Minibinder mutations against an Enterococcus NAD(P)/FAD-dependent oxidoreductase

Target sequence, Enterococcus NAD(P)/FAD-dependent oxidoreductase: RGTDADRLKSFLEEKNPQHVVILGAGVMGLELAENFKHRGLDVTLIDQLPQVAFPYDPEIADLVYDKLLKEGLAVHLETRVTEIRDKGREIVLSDGSVLSADMLIFAVGVSPNNEVV

Starting binder sequence: SNPPPGYQEFHLVILIIDPDFPQDYLKLIQAINNGASKEEIERLFEKLEKEVEKYPPEYAEMIRESLERMRKVVRSQ

Computed backbone of the complex, before any changes:
Amino acid sequence: RGTDADRLKSFLEEKNPQHVVILGAGVMGLELAENFKHRGLDVTLIDQLPQVAFPYDPEIADLVYDKLLKEGLAVHLETRVTEIRDKGREIVLSDGSVLSADMLIFAVGVSPNNEVV
Amino acid sequence: SNPPPGYQEFHLVILIIDPDFPQDYLKLIQAINNGASKEEIERLFEKLEKEVEKYPPEYAEMIRESLERMRKVVRSQ
Repeated sequence: RGTDADRLKSFLEEKNPQHVVILGAGVMGLELAENFKHRGLDVTLIDQLPQVAFPYDPEIADLVYDKLLKEGLAVHLETRVTEIRDKGREIVLSDGSVLSADMLIFAVGVSPNNEVV
Repeated sequence: SNPPPGYQEFHLVILIIDPDFPQDYLKLIQAINNGASKEEIERLFEKLEKEVEKYPPEYAEMIRESLERMRKVVRSQ
């Protein structure tokens, strides 16, 4: 996780991004968000779930959510990315709004076709 | 409240250099989670592996490593 930020360091210096959009507000996404916020980027978190920090207790997640907003991060819950356009600089959300971003980070979970009977 | 069996978390840091890769990666995640056929999922992996060639070598290798980890998990399911 920190290694990924280190691998990107020289590229970040070259591209000088201003805004990162992170898909997934779980523990990994939050760690990346904090790192990039500390580096001076504007950070937007997007998750289709109704909480951050899944699978943590919703009451704890609410405290985390409030902290993120106080720190100046934008957080979009119950929201998906539906389209990425224009060399990835236009990110269309499920509510029809469009974000402008220089960097997109996927921090998502997958559940390959397993069913509970 | 526990995650369902087979749930695995992946993270991939992708710089937006080309819109095709992030768009198709999103389609791959959706296909896996919606139970698409093995053939469709493999087609998406192959498409992404071609698109990664547009990235600088350091980034392309990082992306390939992440794609291979995910492919192994999907195949083992």

All structures and effects on binding were computed, and none has been checked by experiment.

Mutant 1. Binder isoleucine 16 was changed to tryptophan and tyrosine 59 to arginine. Ile16, in a loop, had touched target Gly88, Asp102 and Met103, while helical Tyr59 lay against target Leu8 and Phe11. The pair was predicted to be harmless, and the starting design remained the incumbent. Trp16 traded Gly88 for target Phe11 and Lys15, whereas Arg59 only grazed the target. The new aromatic contact may have offset the lost one.

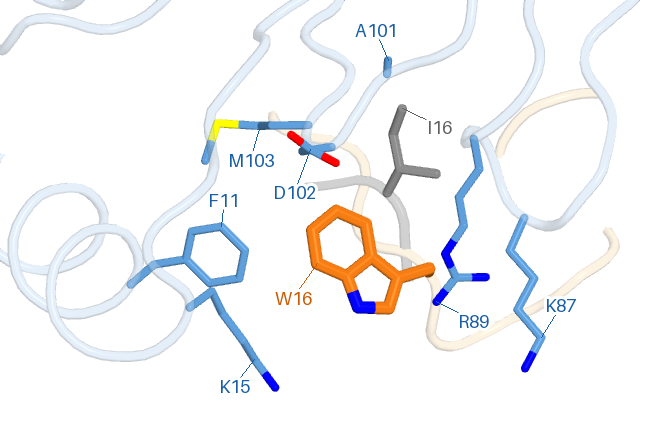
Binder isoleucine 16 to tryptophan near target Phe11, Lys15, Asp102 and Met103, with the old side chain gray, the new one orange and target residues blue. The close-ups each come from a single predicted structure, whose polar contacts are dashed; the text goes by what most predictions agree on, which may be fewer bonds.

Mutant 2. Histidine 11 was changed to valine and valine 13 to isoleucine, both in the binder strand that paired with the target's. His11 had hydrogen-bonded to target Asp4 and touched Met28 and Ala107; Val13 had touched target Leu8 and Ile105. Computed binding went up, making this the incumbent. Val11 lost the hydrogen bond but added target Leu32, and Ile13 added target Asp4, Ala5 and Met103. Branched, strand-favoring side chains probably suited this largely hydrophobic surface, although neither mutation was tested alone.

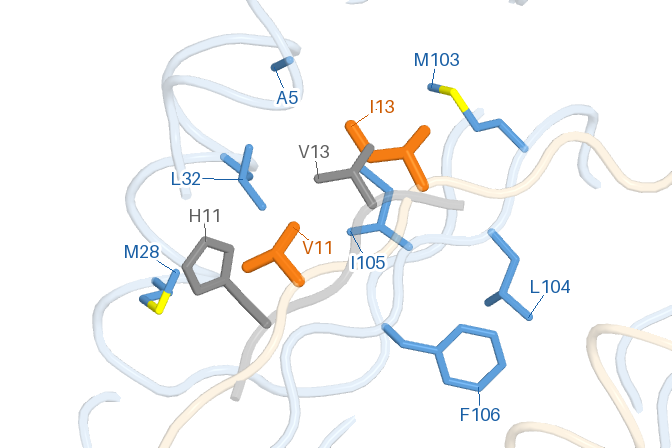
Binder histidine 11 to valine and valine 13 to isoleucine, with target Ala5, Met28, Leu32, Met103 and Ile105.

Mutant 3. Binder isoleucine 16 became methionine and isoleucine 29 became valine. In the incumbent, Ile16 touched target Arg89, Ile91 and Ala101 through Leu104, with a backbone hydrogen bond to Asp102. Ile29, in the first helix, covered target Val108 and Val110. The mutant was predicted to bind worse. Met16 touched only target Gly88, and the shorter Val29 no longer reached Val110, so reduced packing at either site could have been responsible.

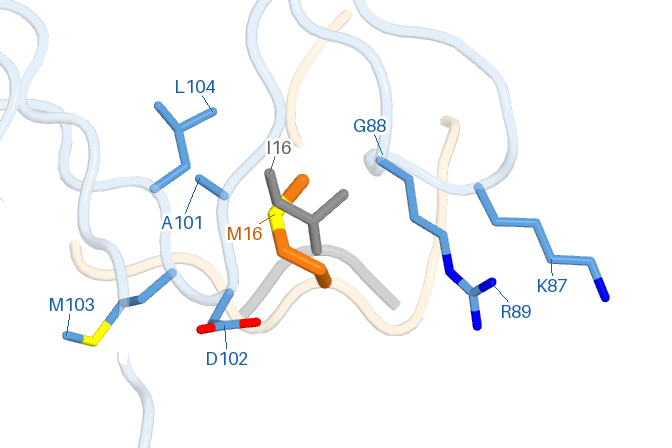
Binder isoleucine 16 to methionine, with target Gly88, Arg89, Asp102 and Leu104.

Mutant 4. Binder isoleucine 13 was changed to methionine and methionine 62 to glutamate. Ile13 had sat among target Asp4, Ala5, Leu8, Met103 and Ile105, and helical Met62 against target Arg7 and Leu8. These mutations were predicted to be harmful. Met13 exchanged Asp4 and Ala5 for target Phe11. Glu62 formed a salt bridge with Arg7 but left Leu8 and approached the similarly charged Asp4. Repulsion and lost hydrophobic contact may have outweighed the bridge.

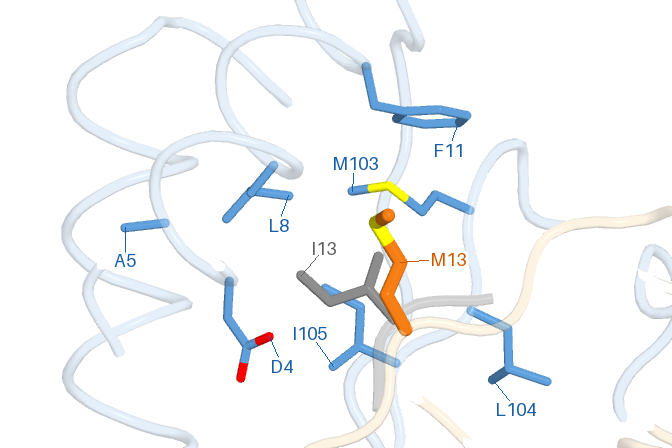
Binder isoleucine 13 to methionine, with target Asp4, Ala5, Leu8, Phe11 and Ile105.

Mutant 5. Binder proline 19, a loop residue resting on target Arg85 and Asp86, was changed to serine. Computed binding rose sharply, and the mutant became the incumbent. Ser19 itself only brushed target Lys87, but binder Asp20 gained a salt bridge to that lysine, and binder Pro22 and Leu26 reached target Gly88 and Glu83, respectively. Binder Gln23 lost its hydrogen bond to target Ile84. Removing the rigid ring plausibly let the loop and adjoining helix settle more favorably.

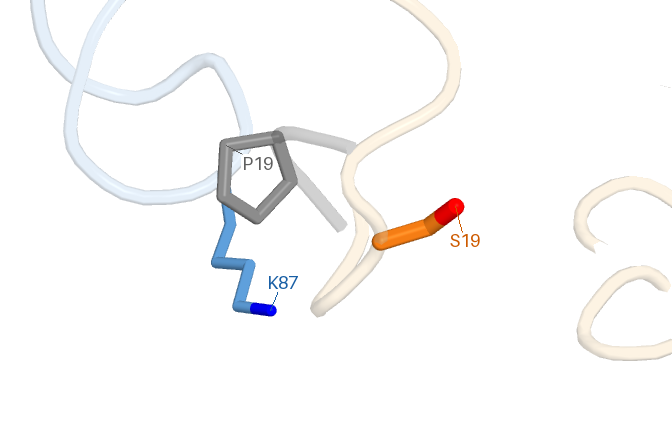
Binder proline 19 to serine near target Lys87, with the old binder laid onto the new pose.

Mutant 6. Binder glutamine 23, which leaned on target Ile84 from the first helix, was changed to lysine. Computed binding was essentially unchanged, and the incumbent stayed. Lys23 made only marginal contact with Ile84, suggesting that the glutamine's contact had contributed little.

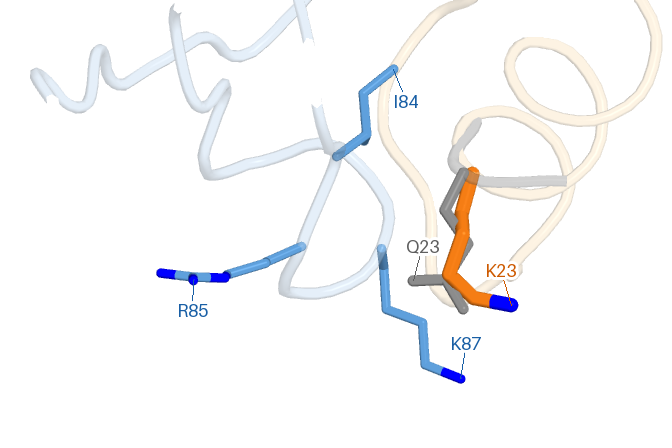
Binder glutamine 23 to lysine, with target Ile84, Arg85 and Lys87.

Mutant 7. Binder proline 3 was changed to leucine and leucine 15 to glycine. Pro3 had no consistent target contact, while Leu15, just beyond the strand, touched target Met103. This mutant ranked lower. Leu3 reached target Phe54 and Pro55, but Gly15 lost Met103 and binder Ile16 lost its backbone bond to target Asp102. Glycine, flexible and lacking a side chain, may have loosened the end of the strand.

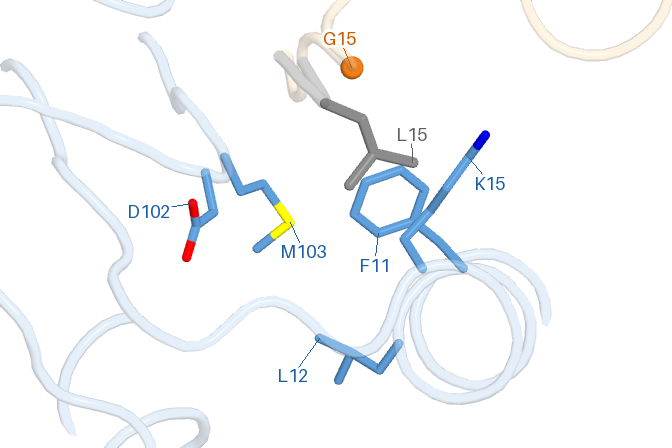
Binder leucine 15 to glycine, with target Phe11, Asp102 and Met103.

Mutant 8. Binder leucine 26 became valine and glutamine 77 became glutamate. Helical Leu26 had touched target Glu83, Ile84 and Phe106, and the terminal Gln77 had touched target Pro112. The result was expected to be a weaker binder. Val26 lost Glu83, and Glu77 scarcely reached Pro112. Valine's shorter reach and poorer fit to a helix offered one explanation, but the new charge could also have contributed.

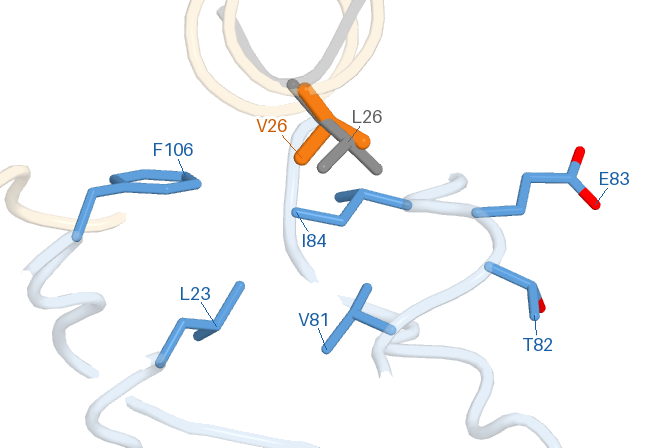
Binder leucine 26 to valine, with target Glu83, Ile84 and Phe106.

Mutant 9. Binder isoleucine 16 was changed to proline and serine 19 to threonine. Ile16 had touched target Gly88, Arg89 and Asp102 through Leu104, with a backbone bond to Asp102; Ser19 had only skimmed target Lys87. The mutant was predicted to bind better and replaced the incumbent. Pro16 retained contact with Gly88, Arg89 and Asp102 but lost the hydrogen bond, Thr19 remained peripheral, and binder Pro22 gained target Leu104. The contacts did not readily explain the gain, though proline may have held the loop in a suitable shape.

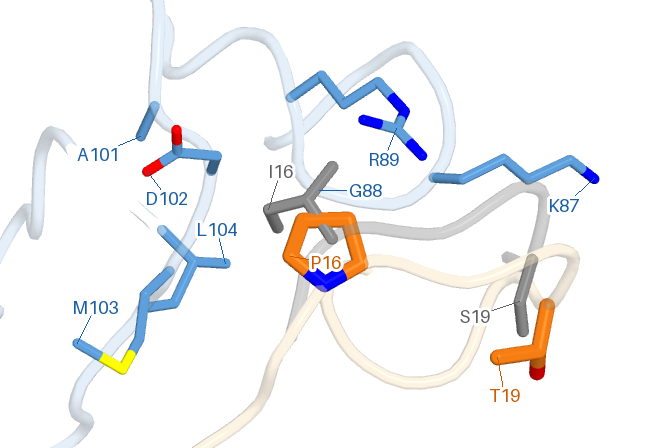
Binder isoleucine 16 to proline and serine 19 to threonine, with target Lys87, Gly88, Arg89 and Asp102.

Mutant 10. Binder proline 5 was changed to isoleucine and isoleucine 13 to glutamine. The Pro5 backbone had hydrogen-bonded to target Ser111, and Ile13 now nestled among target Asp4, Leu8, Phe36, Met103 and Ile105. Computed binding went down. Ile5 lost the hydrogen bond, and Gln13 kept only Ile105. A polar amide was probably a poor match for this hydrophobic pocket, although the two losses could not be separated.

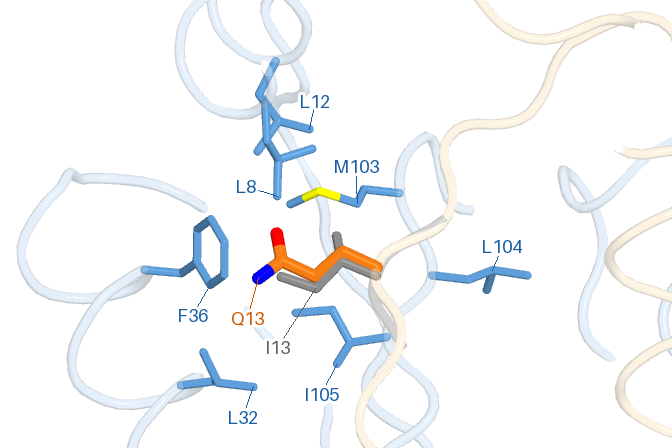
Binder isoleucine 13 to glutamine, with target Leu8, Phe36, Met103 and Ile105.

Mutant 11. Binder glutamine 23, still against target Ile84, was changed to arginine. The mutation was predicted to be harmless but brought no advantage, so it was not kept. Arg23 made little contact with Ile84, while binder Asp18 gained a salt bridge to target Lys87. As with lysine, the position appeared to tolerate a long, positively charged side chain.

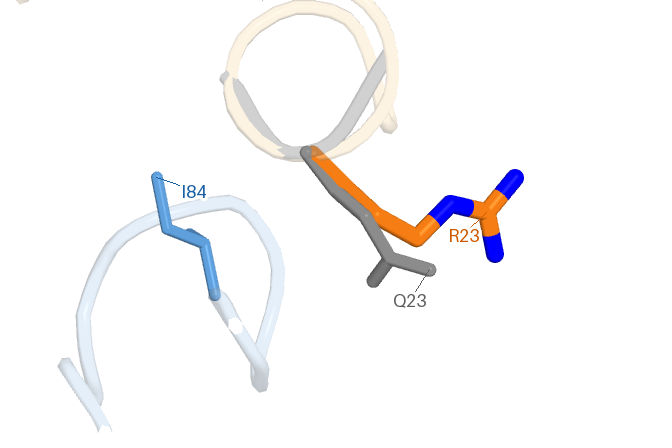
Binder glutamine 23 to arginine beside target Ile84.

Mutant 12. Binder serine 1 became isoleucine and proline 16 became methionine. Ser1 had lightly touched target Phe54 and Pro55, and Pro16 had rested on target Gly88, Arg89 and Asp102. The mutant ranked far lower. Ile1 remained marginal. Met16 restored the backbone bond to Asp102 and reached target Leu104, but lost Arg89, while binder Pro22 lost Leu104. These modest changes hardly accounted for the drop, which may have reflected the loss of proline's restraint on the loop.

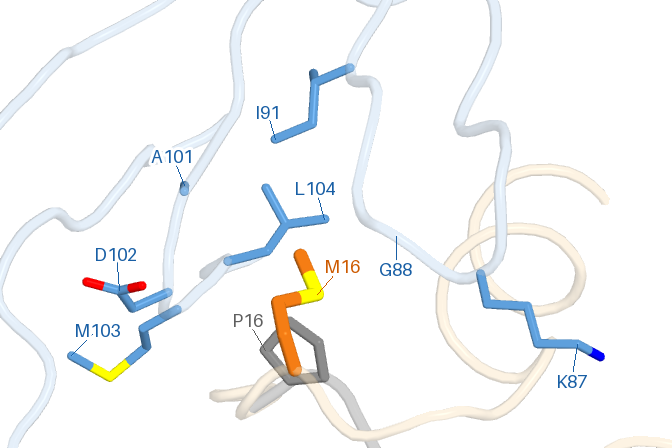
Binder proline 16 to methionine, with target Gly88, Asp102 and Leu104.

Mutant 13. Binder leucine 15 was changed to glycine and proline 16 to phenylalanine. Leu15 now touched target Phe11, Leu12, Lys15, Pro17 and Met103, while Pro16 lay against target Gly88, Arg89 and Asp102. The pair was predicted to be very harmful. Gly15 kept only faint contacts, and Phe16 moved from Gly88 and Arg89 toward Phe11, Lys15 and Pro17. The aromatic ring apparently could not make up for losing both the leucine anchor and the stiff proline.

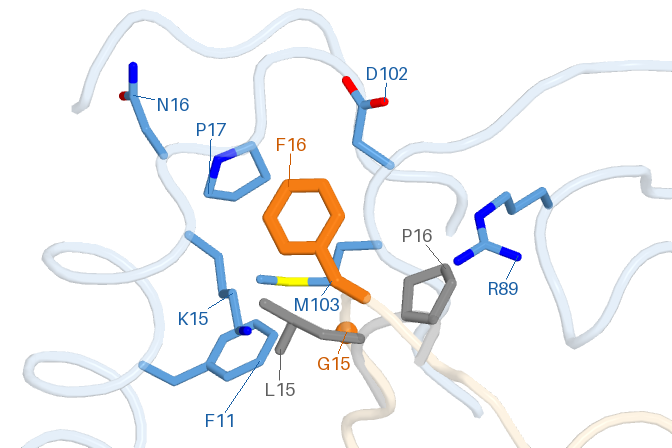
Binder leucine 15 to glycine and proline 16 to phenylalanine, with target Phe11, Lys15, Pro17 and Met103.

Mutant 14. Binder proline 4 was changed to histidine and proline 56 to phenylalanine, both in loops. Pro4 had grazed target Ser111, and Pro56 had lain against target Phe11. Computed binding fell steeply. His4 reached target Phe54, but Phe56 found no lasting contact, and binder Leu15 lost target Leu12 and Lys15. Disturbed packing along the target helix bearing Phe11 was a plausible cause.

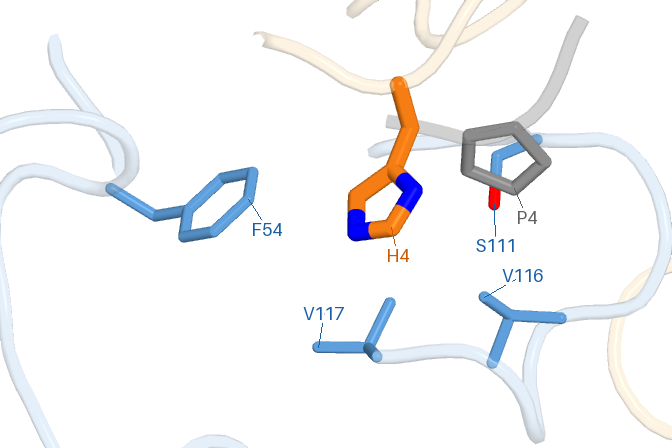
Binder proline 4 to histidine, with target Phe54 and Ser111.

Mutant 15. Binder isoleucine 17, a loop residue in faint contact with target Phe11, Lys15 and Lys87, was changed to lysine. The mutant was expected to be a weaker binder. Lys17 only brushed Lys87, while binder Leu15 lost target Leu12 and binder Pro16 lost target Gly88. A positive charge near the target's lysines may have displaced the loop.

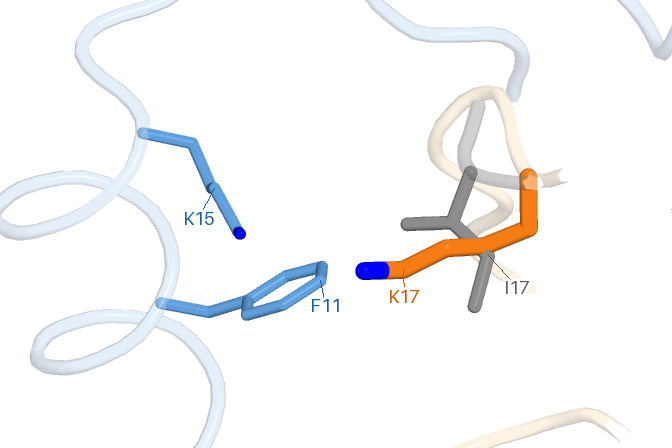
Binder isoleucine 17 to lysine, with target Phe11 and Lys15.

Mutant 16. Binder phenylalanine 10 became alanine and aspartate 20 became glutamate. Phe10 had paired its backbone with target Val108 and covered Val110, and Asp20 had formed the salt bridge to target Lys87. The mutant was predicted to bind worse. Ala10 preserved the pairing but lost Val110, Glu20 touched Lys87 without bridging to it, and binder Leu15 withdrew from target Phe11, Leu12 and Lys15. Either the missing ring or the longer acid could have been responsible.

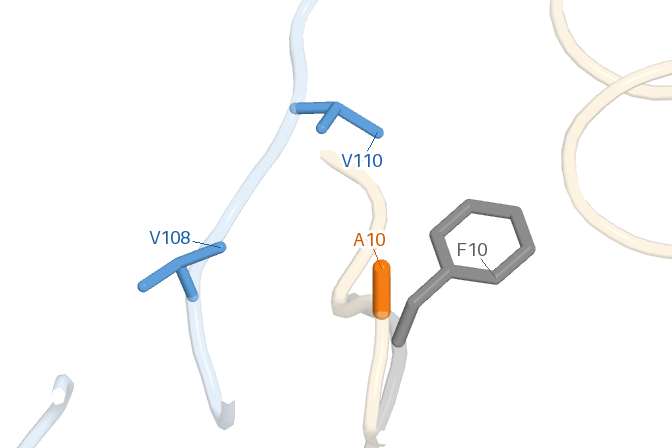
Binder phenylalanine 10 to alanine, with target Val108 and Val110.

Mutant 17. Binder phenylalanine 10 and leucine 12 were both changed to glutamate. Their backbones had paired with target Val108 and Phe106, respectively, and Phe10 had also covered target Val110. This mutant ranked much lower. The binder shifted, bringing both glutamates against target Met28, and its strand slipped by one residue: binder Glu9, Val11 and Ile13 now paired with target Val110, Val108 and Phe106. The charges were probably incompatible with the hydrophobic surroundings of the original alignment.

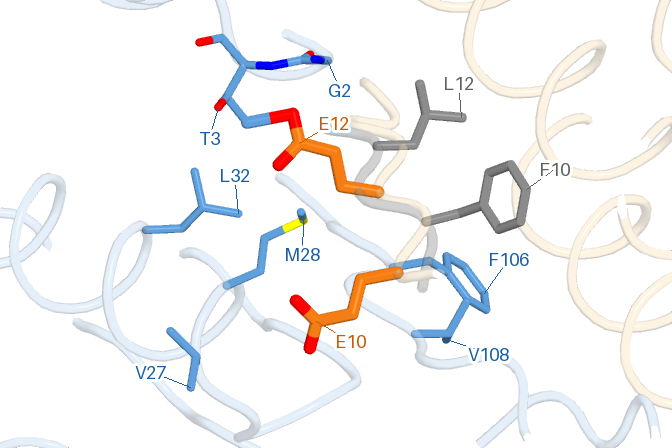
Binder phenylalanine 10 and leucine 12 to glutamate, with target Met28, Phe106 and Val108.

The best design was mutant 9, which carried Val11, Ile13, Pro16 and Thr19. It had a confidently modeled interface and was predicted to bind far better than the starting design.

Final binder sequence: SNPPPGYQEFVLIILPIDTDFPQDYLKLIQAINNGASKEEIERLFEKLEKEVEKYPPEYAEMIRESLERMRKVVRSQ

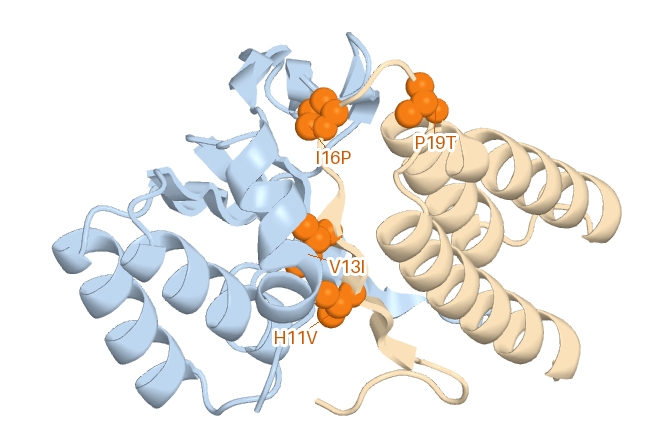
The final complex, with the target pale blue, the binder pale orange and side chains that differ from the start shown as orange spheres.

Overall, the predictions favored a binder strand whose residues 8, 10, 12 and 14 formed backbone hydrogen bonds with target Val110, Val108, Phe106 and Leu104, respectively. Its side chains were best kept hydrophobic: Phe10 over target Val110, Val11 against target Met28 and Ala107, and Ile13 in the pocket lined by target Leu8, Phe36, Met103 and Ile105. On the flanks, binder Leu15, Pro56, Tyr59 and Met62 covered the target helix carrying Leu8 and Phe11, while binder Leu26 and Ile29 met target Ile84 and Val108/Val110, respectively.

In the loop after the strand, the models favored proline at binder position 16, a small polar residue instead of proline at 19, and aspartate at 20 facing target Lys87. Position 23 tolerated glutamine, lysine or arginine. Lysine at 17 was disfavored on its own. The other features to avoid were inferred from paired mutations and were therefore less certain: charges at binder positions 10 and 12, glutamine or methionine at 13, glycine at 15, methionine at 16, glutamate at 62 near target Asp4, smaller side chains at 10, 26 or 29, and replacement of Pro56 with a bulky ring.